Working Through Nanobody Variants Against a PadR Family Regulator

The target is a PadR family transcriptional regulator from a Geodermatophilaceae bacterium, and the binder is a nanobody. Everything here, structures and outcomes alike, is computed; nothing has been measured. Residues are numbered sequentially along each chain shown, not by an antibody scheme.

Target sequence: MTGGLNSTSAALLGLLHEGPQTGGQLVTLASQRFGPLWTLTRSQVYRELPVMAGRGYVRAGKPGSRASLAYTISAAGKRAFAAWLASPLEADHPRNPLLLRLGFSAQHSKADLRRLVMEAREQHETSLAQHTQTINALKKDKADRYALAAAEFGIAYEKALLKWLDTMPS
Starting design, the first working design: QVQLVESGGGLVQAGGSLRLSCAASGSVSRIFMMGWYRQAPGKERELVAAIEVKSGTAYYADSVKGRFTISRDNAKNTVYLQMNSLKPEDTAVYYCAALNPEIDLYYWGQGTQVTVSS

In silico complex, binder last:
């Protein structure tokens, strides 16, 4: 069961526990629930729906008046999601574009390096504001302790990165 | 607007084969995926097979894997469903579908009846 359930399928099956959704609605819900923590694109969602339907994890409903198609999670889909939750946690593979650029710092002017640090600071200040908005929304919706903790990770990460940027020699 | 015209349905004995065709016309440049769904009386419409227009990557319901093959003729904007080793359980109206994901819109054909007798 868990060997075939990738993170995109798992996220979509999780969202479908609350009721039928179209592919477009799933894109919106994923953005609201997980962005900026976990980005799902429109093409990723629409590719995954036939995979999940073919495995019997979702059922396509009747076409709506605008020919859209809502998907409903099946009992098999709920079991696959539960098995995924119980499975060992995948290793993470963090990537940081600034760190990649800094790996070639000897090939940059001091002015270029200063600019990159400034651009990184602005980007992460924006992300910190976005994480703050996410936490406020979760508190308003009375989200559980673990959902709040995940959003607090975003705050902690951005604050740590901004503090690190303050130590840069520029 | 996209129009889909199915053909190739009919009556066949169990173990036999049929080939369905679906020709797409109109504003087809934004279609990401085409495929086949089926609906038996009193049952929900279910995926049979789908194919990505650009990549040719195919997807199949578990119930038809190894028996059905979806393919596409790019020049004619036509998808085909080769159905082999047909079973009475395959009896349904088969609908062609085309997806424009930019506007969350499925275009549907009128359907073609496939009847598999034992």
């Amino acid at each position: 069961m868990t060997g075939g359930l990738n993170s995109t399928s798992a996220a979509l099956l999780g969202l479908l526990h609350e009721g039928p959704q179209t592919g477009g609605q799933l894109v919106t819900l994923a953005s609201q629930r997980f962005g900026p923590l976990w980005t799902l694109t429109r093409s990723q969602v629409y590719r995954e729906l036939p995979v999940m339907a073919g495995r019997g994890y979702v059922r396509a409903g009747k076409p709506g008046s605008r020919a859209s198609l809502a998907y409903t999670i099946s009992a098999a889909g709920k079991r696959a999601f539960a098995a995924w939750l119980a499975s060992p946690l995948e290793a993470d593979h963090p990537r940081n574009p600034l760190l990649l650029r800094l790996g070639f710092s000897a090939q940059h002017s001091k002015a270029d390096l200063r600019r990159l640090v400034m651009e990184a600071r602005e980007q992460h200040e924006t992300s910190l504001a976005q994480h703050t908005q996410t936490i406020n929304a979760l508190k308003k919706d009375k989200a559980d302790r673990y959902a709040l903790a995940a959003a607090e990770f975003g705050i902690a990460y951005e604050k740590a990165l901004l503090k690190w940027l303050d130590t840069m020699p520029s | 607007q996209v129009q889909l015209v199915e053909s190739g349905g009919g009556l066949v004995q169990a173990g036999g084969s049929l080939r369905l065709s679906c020709a797409a016309s109109g504003s087809v440049s934004r279609i990401f995926m085409m495929g086949w769904y089926r609906q038996a009386p009193g049952k929900e419409r279910e995926l049979v097979a789908a194919i990505e227009v650009k990549s040719g990557t195919a997807y199949y319901a578990d119930s038809v894997k190894g028996r059905f093959t979806i393919s596409r003729d790019n020049a004619k904007n036509t998808v085909y469903l080769q159905m082999n080793s047909l079973k009475p359980e395959d009896t349904a109206v088969y609908y062609c579908a085309a997806l424009n994901p930019e506007i969350d819109l499925y275009y549907w054909g009128q359907g073609t009846q496939v009847t598999v007798s034992s």

1. Quick question: does P101L/Y106P make the binder hold the target better?
Result: No, it is predicted to bind far worse, so the working design stays as it is. Both positions are in CDR3. In the working design, P101 makes a backbone hydrogen bond to target R42 and packs against target R42 and Y46. Y106 pairs backbone to backbone with target A67, packs on L69 and hydrogen-bonds to Y71. With both substitutions in place, the model no longer settles on a trustworthy placement. Proline lacks tyrosine's aromatic ring and hydroxyl, which may matter, but the two substitutions cannot be separated here.

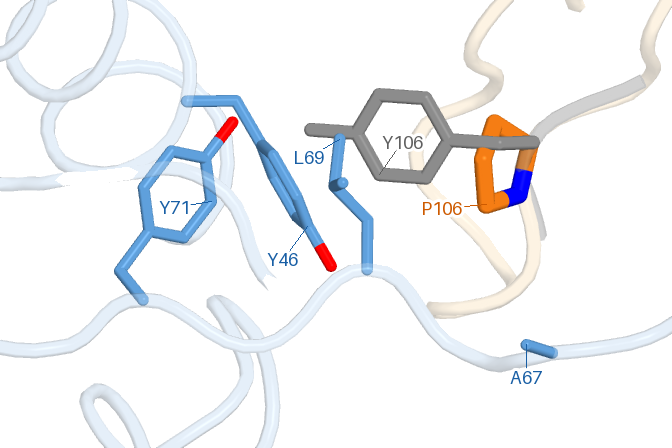
Y106P in close-up, with the old side chain in gray, the new one in orange and target residues Y46, A67, L69 and Y71 in blue. Each close-up shows one of several predicted models, with close polar atoms joined by dashes; the text follows the consensus of the predictions, so the two can differ.

2. Worried that P101Y/D104Q might wreck binding. Is that fair?
Result: Yes, binding is predicted to worsen by a large margin, and the variant is dropped. P101 is the same CDR3 residue as before, touching target R42 and Y46. D104, also in CDR3, uses its side chain to hydrogen-bond to target T22 and Y46 and to the backbone of G24. The variant has no dependable modelled pose, so its new contacts are unknown. Glutamine is polar but uncharged, so losing the aspartate's negative charge may contribute. The share owed to each substitution stays open.

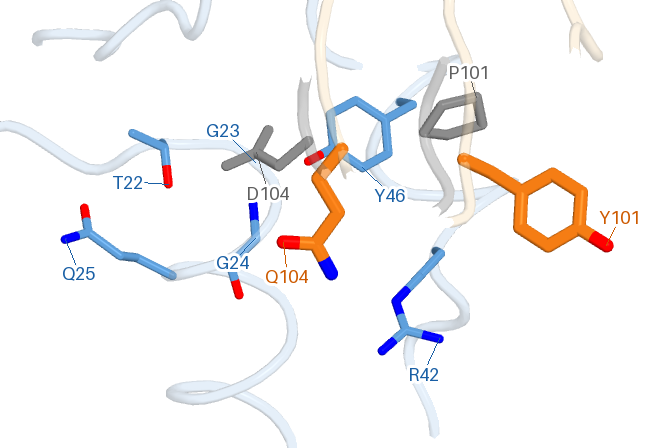
D104Q and P101Y in close-up, with target residues T22, G23, G24, Q25, R42 and Y46.

3. Is binding impaired by L105N?
Result: Yes, the model predicts weaker binding, and the working design is kept. L105 is a CDR3 residue that packs on target A67, in a loop. The variant's pose is too uncertain to show what N105 does instead. A likely reason is that asparagine, being polar, gives up leucine's hydrophobic packing.

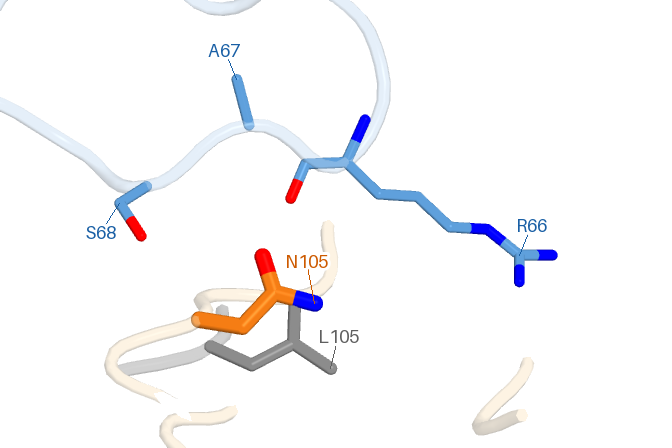
L105N in close-up, with target residues R66, A67 and S68.

4. Does A50N weaken binding?
Result: Yes, by a large margin in the prediction, and it is not carried forward. A50 sits in CDR2 and has no steady contact with the target in the working design. The variant gives no pose worth reading, so the contacts do not explain the drop.

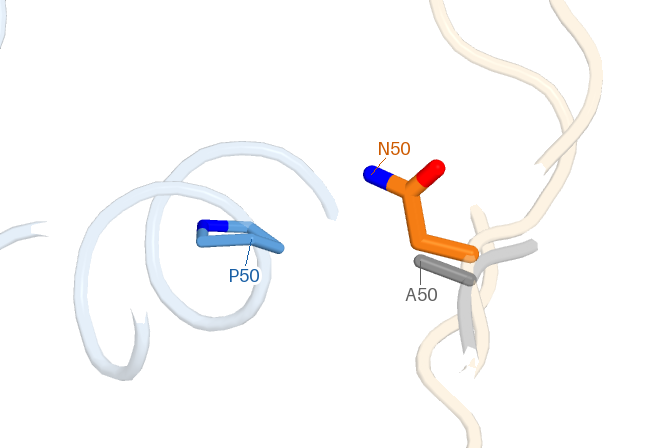
A50N in close-up, with target residue P50.

5. Up, down or flat: predicted binding after L99F?
Result: Down, and far down, so the working design is unchanged. L99, in CDR3, packs on target Y46, which lies on a helix. No reliable arrangement emerges for F99. Phenylalanine is also hydrophobic, so the greater bulk of its ring is the likelier problem.

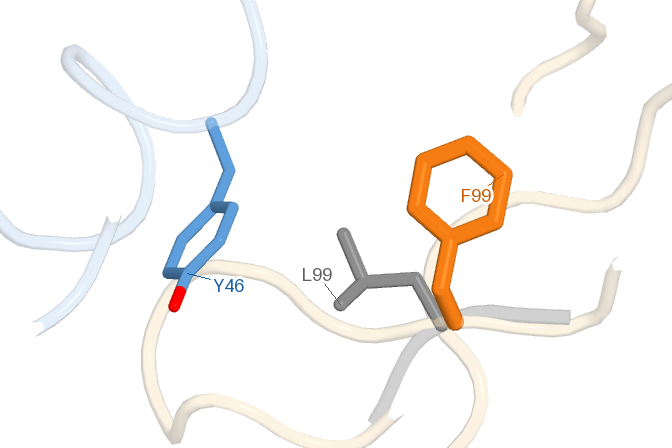
L99F in close-up, with the variant laid onto the earlier design's pose and target residue Y46 shown.

6. Quick question: does Y59A improve binding to the target?
Result: Yes, predicted binding goes up, and this variant becomes the working design. Y59 is in CDR2 and packs on target P50 and V51, both on a helix. A59 still packs on the same two residues. Elsewhere, the binder's F32 gains packing on target S43 and its A50 gains packing on target P50, while E52 stops packing on target R47 but keeps its salt bridge there. Perhaps the smaller side chain lets neighboring residues fit better.

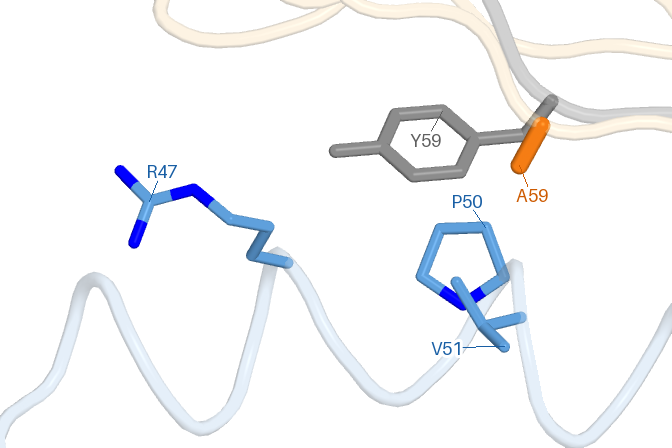
Y59A in close-up, with target residues R47, P50 and V51.

7. Might V53T/K54D damage binding?
Result: Yes, the variant is expected to bind worse, and the working design, now carrying A59, stays. Both positions are in CDR2, and neither touches the target steadily before or after the change. K54D also swaps a positive charge for a negative one, but no contact shows that this is the cause. The drop is unexplained, and it belongs to the pair.

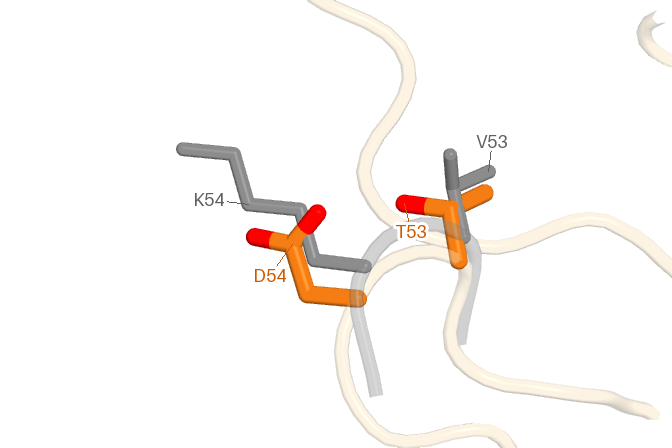
V53T and K54D in close-up, where no target residue is close enough to be drawn.

8. Is binding impaired by L105N, now tried in the working design with A59?
Result: Yes, strongly impaired in the prediction, so L105 stays. L105 packs on target A67, whereas N105 only grazes target R66, A67 and S68. Losses appear elsewhere too: the binder's Y37 and W108 stop packing on target L69, and its A50 stops packing on target P50. The polar side chain seems to give up hydrophobic packing without finding a hydrogen bond to pay for it.

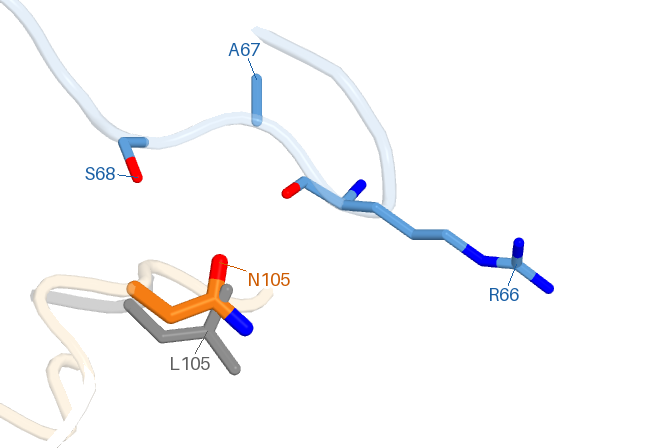
L105N in close-up, in the design carrying A59, with target residues R66, A67 and S68.

9. Does P101F weaken binding?
Result: No, predicted binding looks about the same, and the working design is kept. P101 makes a backbone hydrogen bond to target R42 and packs on target Y46. F101 keeps that bond and packs on R42, S43 and Y46. The contacts do not show why the extra packing brings no gain. At least the position seems to tolerate a large aromatic residue.

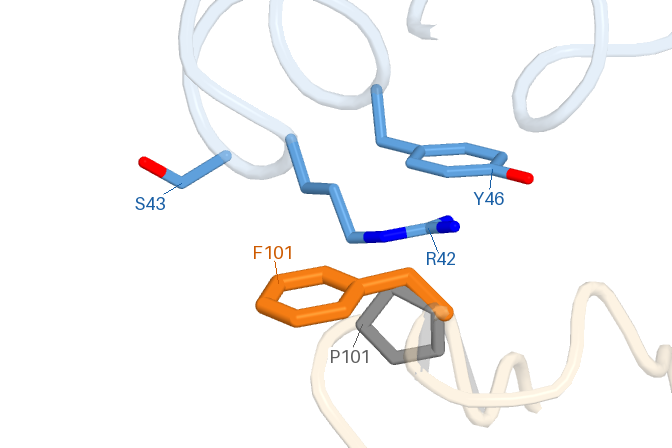
P101F in close-up, with target residues R42, S43 and Y46.

10. Up, down or flat: predicted binding after A59W?
Result: Down, by a wide margin, and A59 remains. This is the CDR2 position where alanine replaced tyrosine, and A59 packs on target P50 and V51. W59 leaves the model without a convincing pose. Tryptophan is larger than either earlier residue, so crowding against the target helix is a reasonable inference.

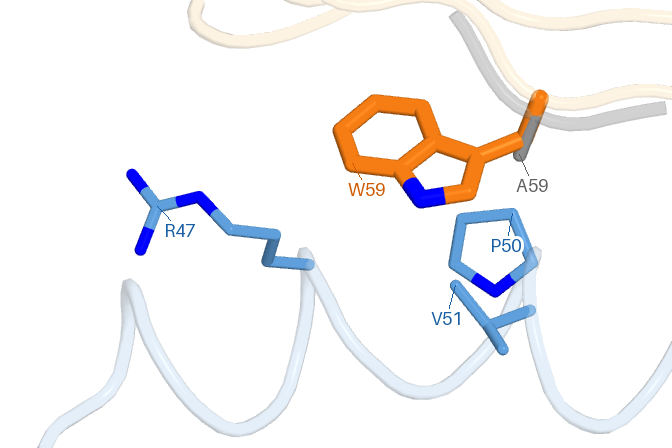
A59W in close-up, with target residues R47, P50 and V51.

11. Quick question: does E52L help the binder grip the target?
Result: No, binding is predicted to be far worse, and E52 stays. E52, in CDR2, forms a salt bridge with target R47. Leucine has no charge and cannot make one. That loss probably matters, though the variant's own pose is too unsure to confirm it.

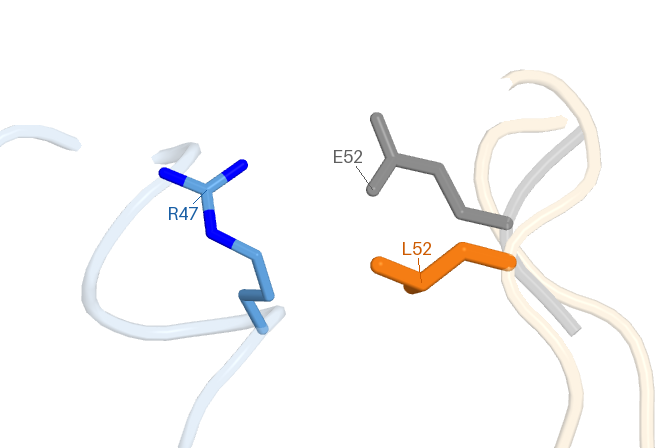
E52L in close-up, with target residue R47.

12. Worried that D104S/L105F might hurt binding. Is that justified?
Result: Yes, a large predicted loss, so neither substitution is kept. In CDR3, D104's side chain hydrogen-bonds to target T22 and Y46 and to the backbone of G24, while S104 keeps only the bond to Y46. F105 still packs on target A67 and adds R66. The lost hydrogen bonds, along with the lost negative charge, are the plausible cause, but the two substitutions were not tested apart.

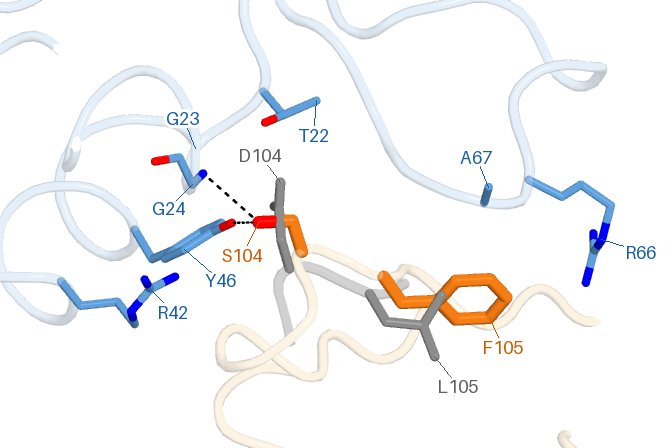
D104S and L105F in close-up, with target residues T22, G23, G24, R42, Y46, R66 and A67.

13. Is binding impaired by L99Y?
Result: Yes, badly so in the prediction, and L99 is retained. The leucine packs on target Y46, and no confident placement is found for Y99. Like phenylalanine at this position, tyrosine brings a bulky aromatic ring, which this spot may not accommodate.

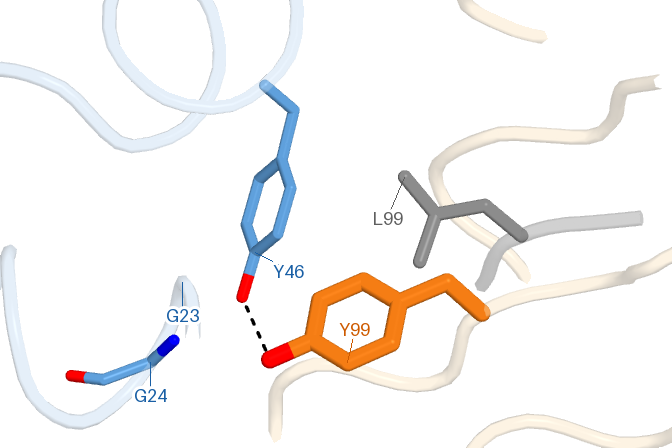
L99Y in close-up, with target residues G23, G24 and Y46.

14. Does F32P weaken binding?
Result: Yes, the predicted loss is large, and the working design does not change. F32, in CDR1, packs on target S43 and Y46. Where P32 would sit is unclear from the model. Proline is smaller and has no aromatic ring, so lost packing is the likely reason.

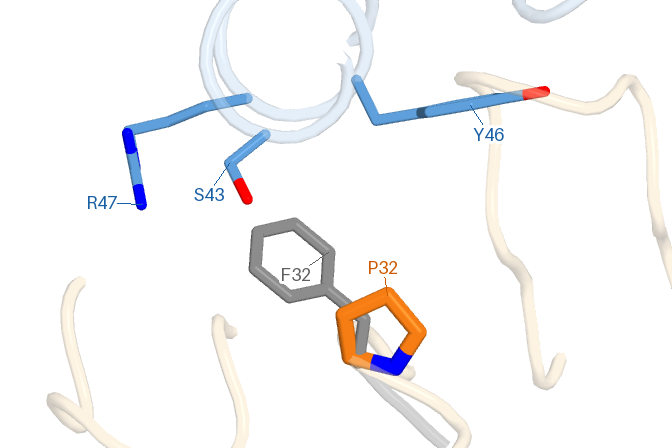
F32P in close-up, with the variant laid onto the earlier design's pose and target residues S43, Y46 and R47 shown.

15. Up, down or flat: predicted binding after Y106L?
Result: Down, far down, and Y106 stays. This CDR3 tyrosine packs on target L69 and hydrogen-bonds to target Y71. L106 keeps the packing but, having no hydroxyl, loses the hydrogen bond. The binder's W108 also stops packing on L69. The missing polar contact is a sensible, though unproven, explanation.

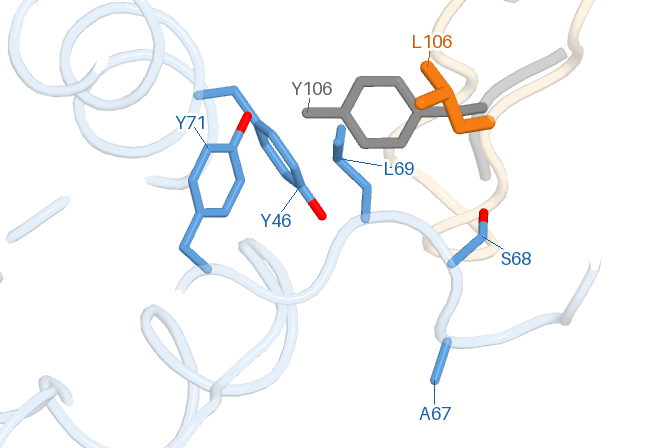
Y106L in close-up, with target residues Y46, A67, S68, L69 and Y71.

16. Quick question: does A50N/L105N, made together, make the binder bind better?
Result: Yes, predicted binding goes up by a large margin, and the variant becomes the working design. A50 had packed on target P50; N50's side chain now hydrogen-bonds to the backbone of target R47 and packs on that residue. L105 had packed on target A67; N105's side chain now hydrogen-bonds to the backbones of target S65 and A67. The whole pose shifts. The binder's F32 gains target R42, and M33 trades P50 for Y46 and R47, while Y37 loses L69 and L47 loses A53. The new hydrogen bonds may repay the lost packing. L105N alone fails in this same background, so the gain belongs to the combination. A50N alone was tried only before Y59A.

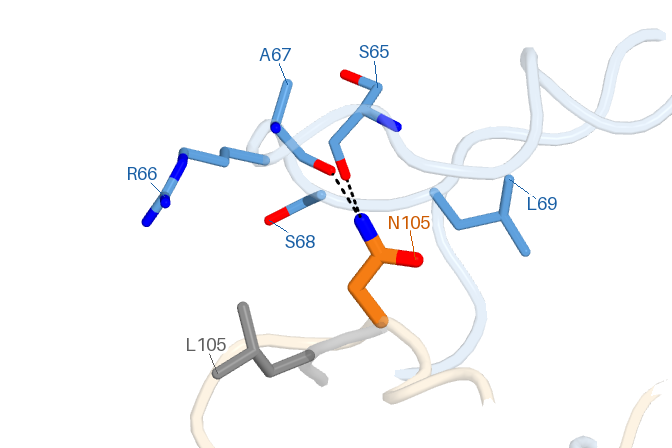
L105N in close-up, in the variant that also carries A50N, with target residues S65, R66, A67, S68 and L69.

The best design overall is this last one, carrying A50N, Y59A and L105N. It is predicted to bind far better than the starting design, with moderate confidence in its modelled interface.
Final design: QVQLVESGGGLVQAGGSLRLSCAASGSVSRIFMMGWYRQAPGKERELVANIEVKSGTAAYADSVKGRFTISRDNAKNTVYLQMNSLKPEDTAVYYCAALNPEIDNYYWGQGTQVTVSS

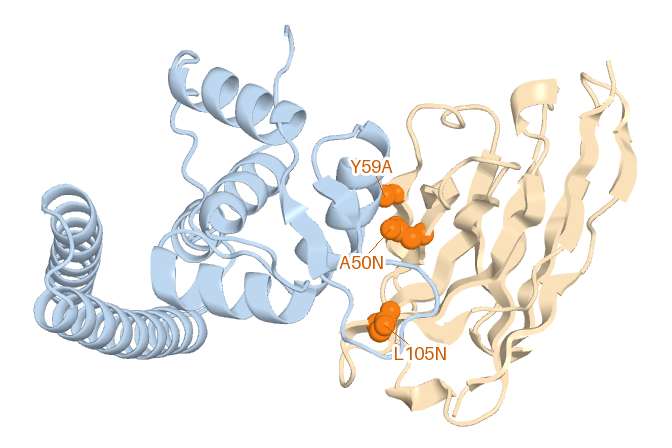
The whole final complex, with the target in pale blue, the binder in pale orange and the side chains that differ from the start as orange spheres.

What this target wants from a binder

The predictions favor a binder that meets the target helix running from R42 to V51 with a mix of hydrophobic and charged side chains. At 32, keep the aromatic phenylalanine, which packs around target Y46. At 99, keep leucine: both larger aromatic residues tried there do badly. At 52, keep the acid, which pairs with target R47. At 59, stay small, since alanine is predicted to beat tyrosine and tryptophan does badly.

Facing the target loop from S65 to L69, and nearby Y71, tyrosine is the favored residue at 106. Leucine alone costs a great deal, although in the final model Y106 shows only its packing on L69. At 104, aspartate looks valuable for its hydrogen bonds to target T22, Y46 and G24, but both replacements came with a second substitution, so this lesson is less certain.

Treat 50 and 105 as a pair. Asparagine at both is predicted to work very well once 59 is alanine, whereas asparagine at 105 alone fails with either residue at 59. Asparagine at 50 alone fails beside Y59 and is untested beside A59. Polar groups seem to pay here only when they find hydrogen-bonding partners.

Position 101 tolerates phenylalanine without gain; its other replacements came in failing pairs. Avoid changing 53 and 54 together as threonine and aspartate, even though neither touches the target. One loose end remains: the binder's K65 sits close to target R55, a like-charge pairing that may be worth relieving, though no variant here tests it.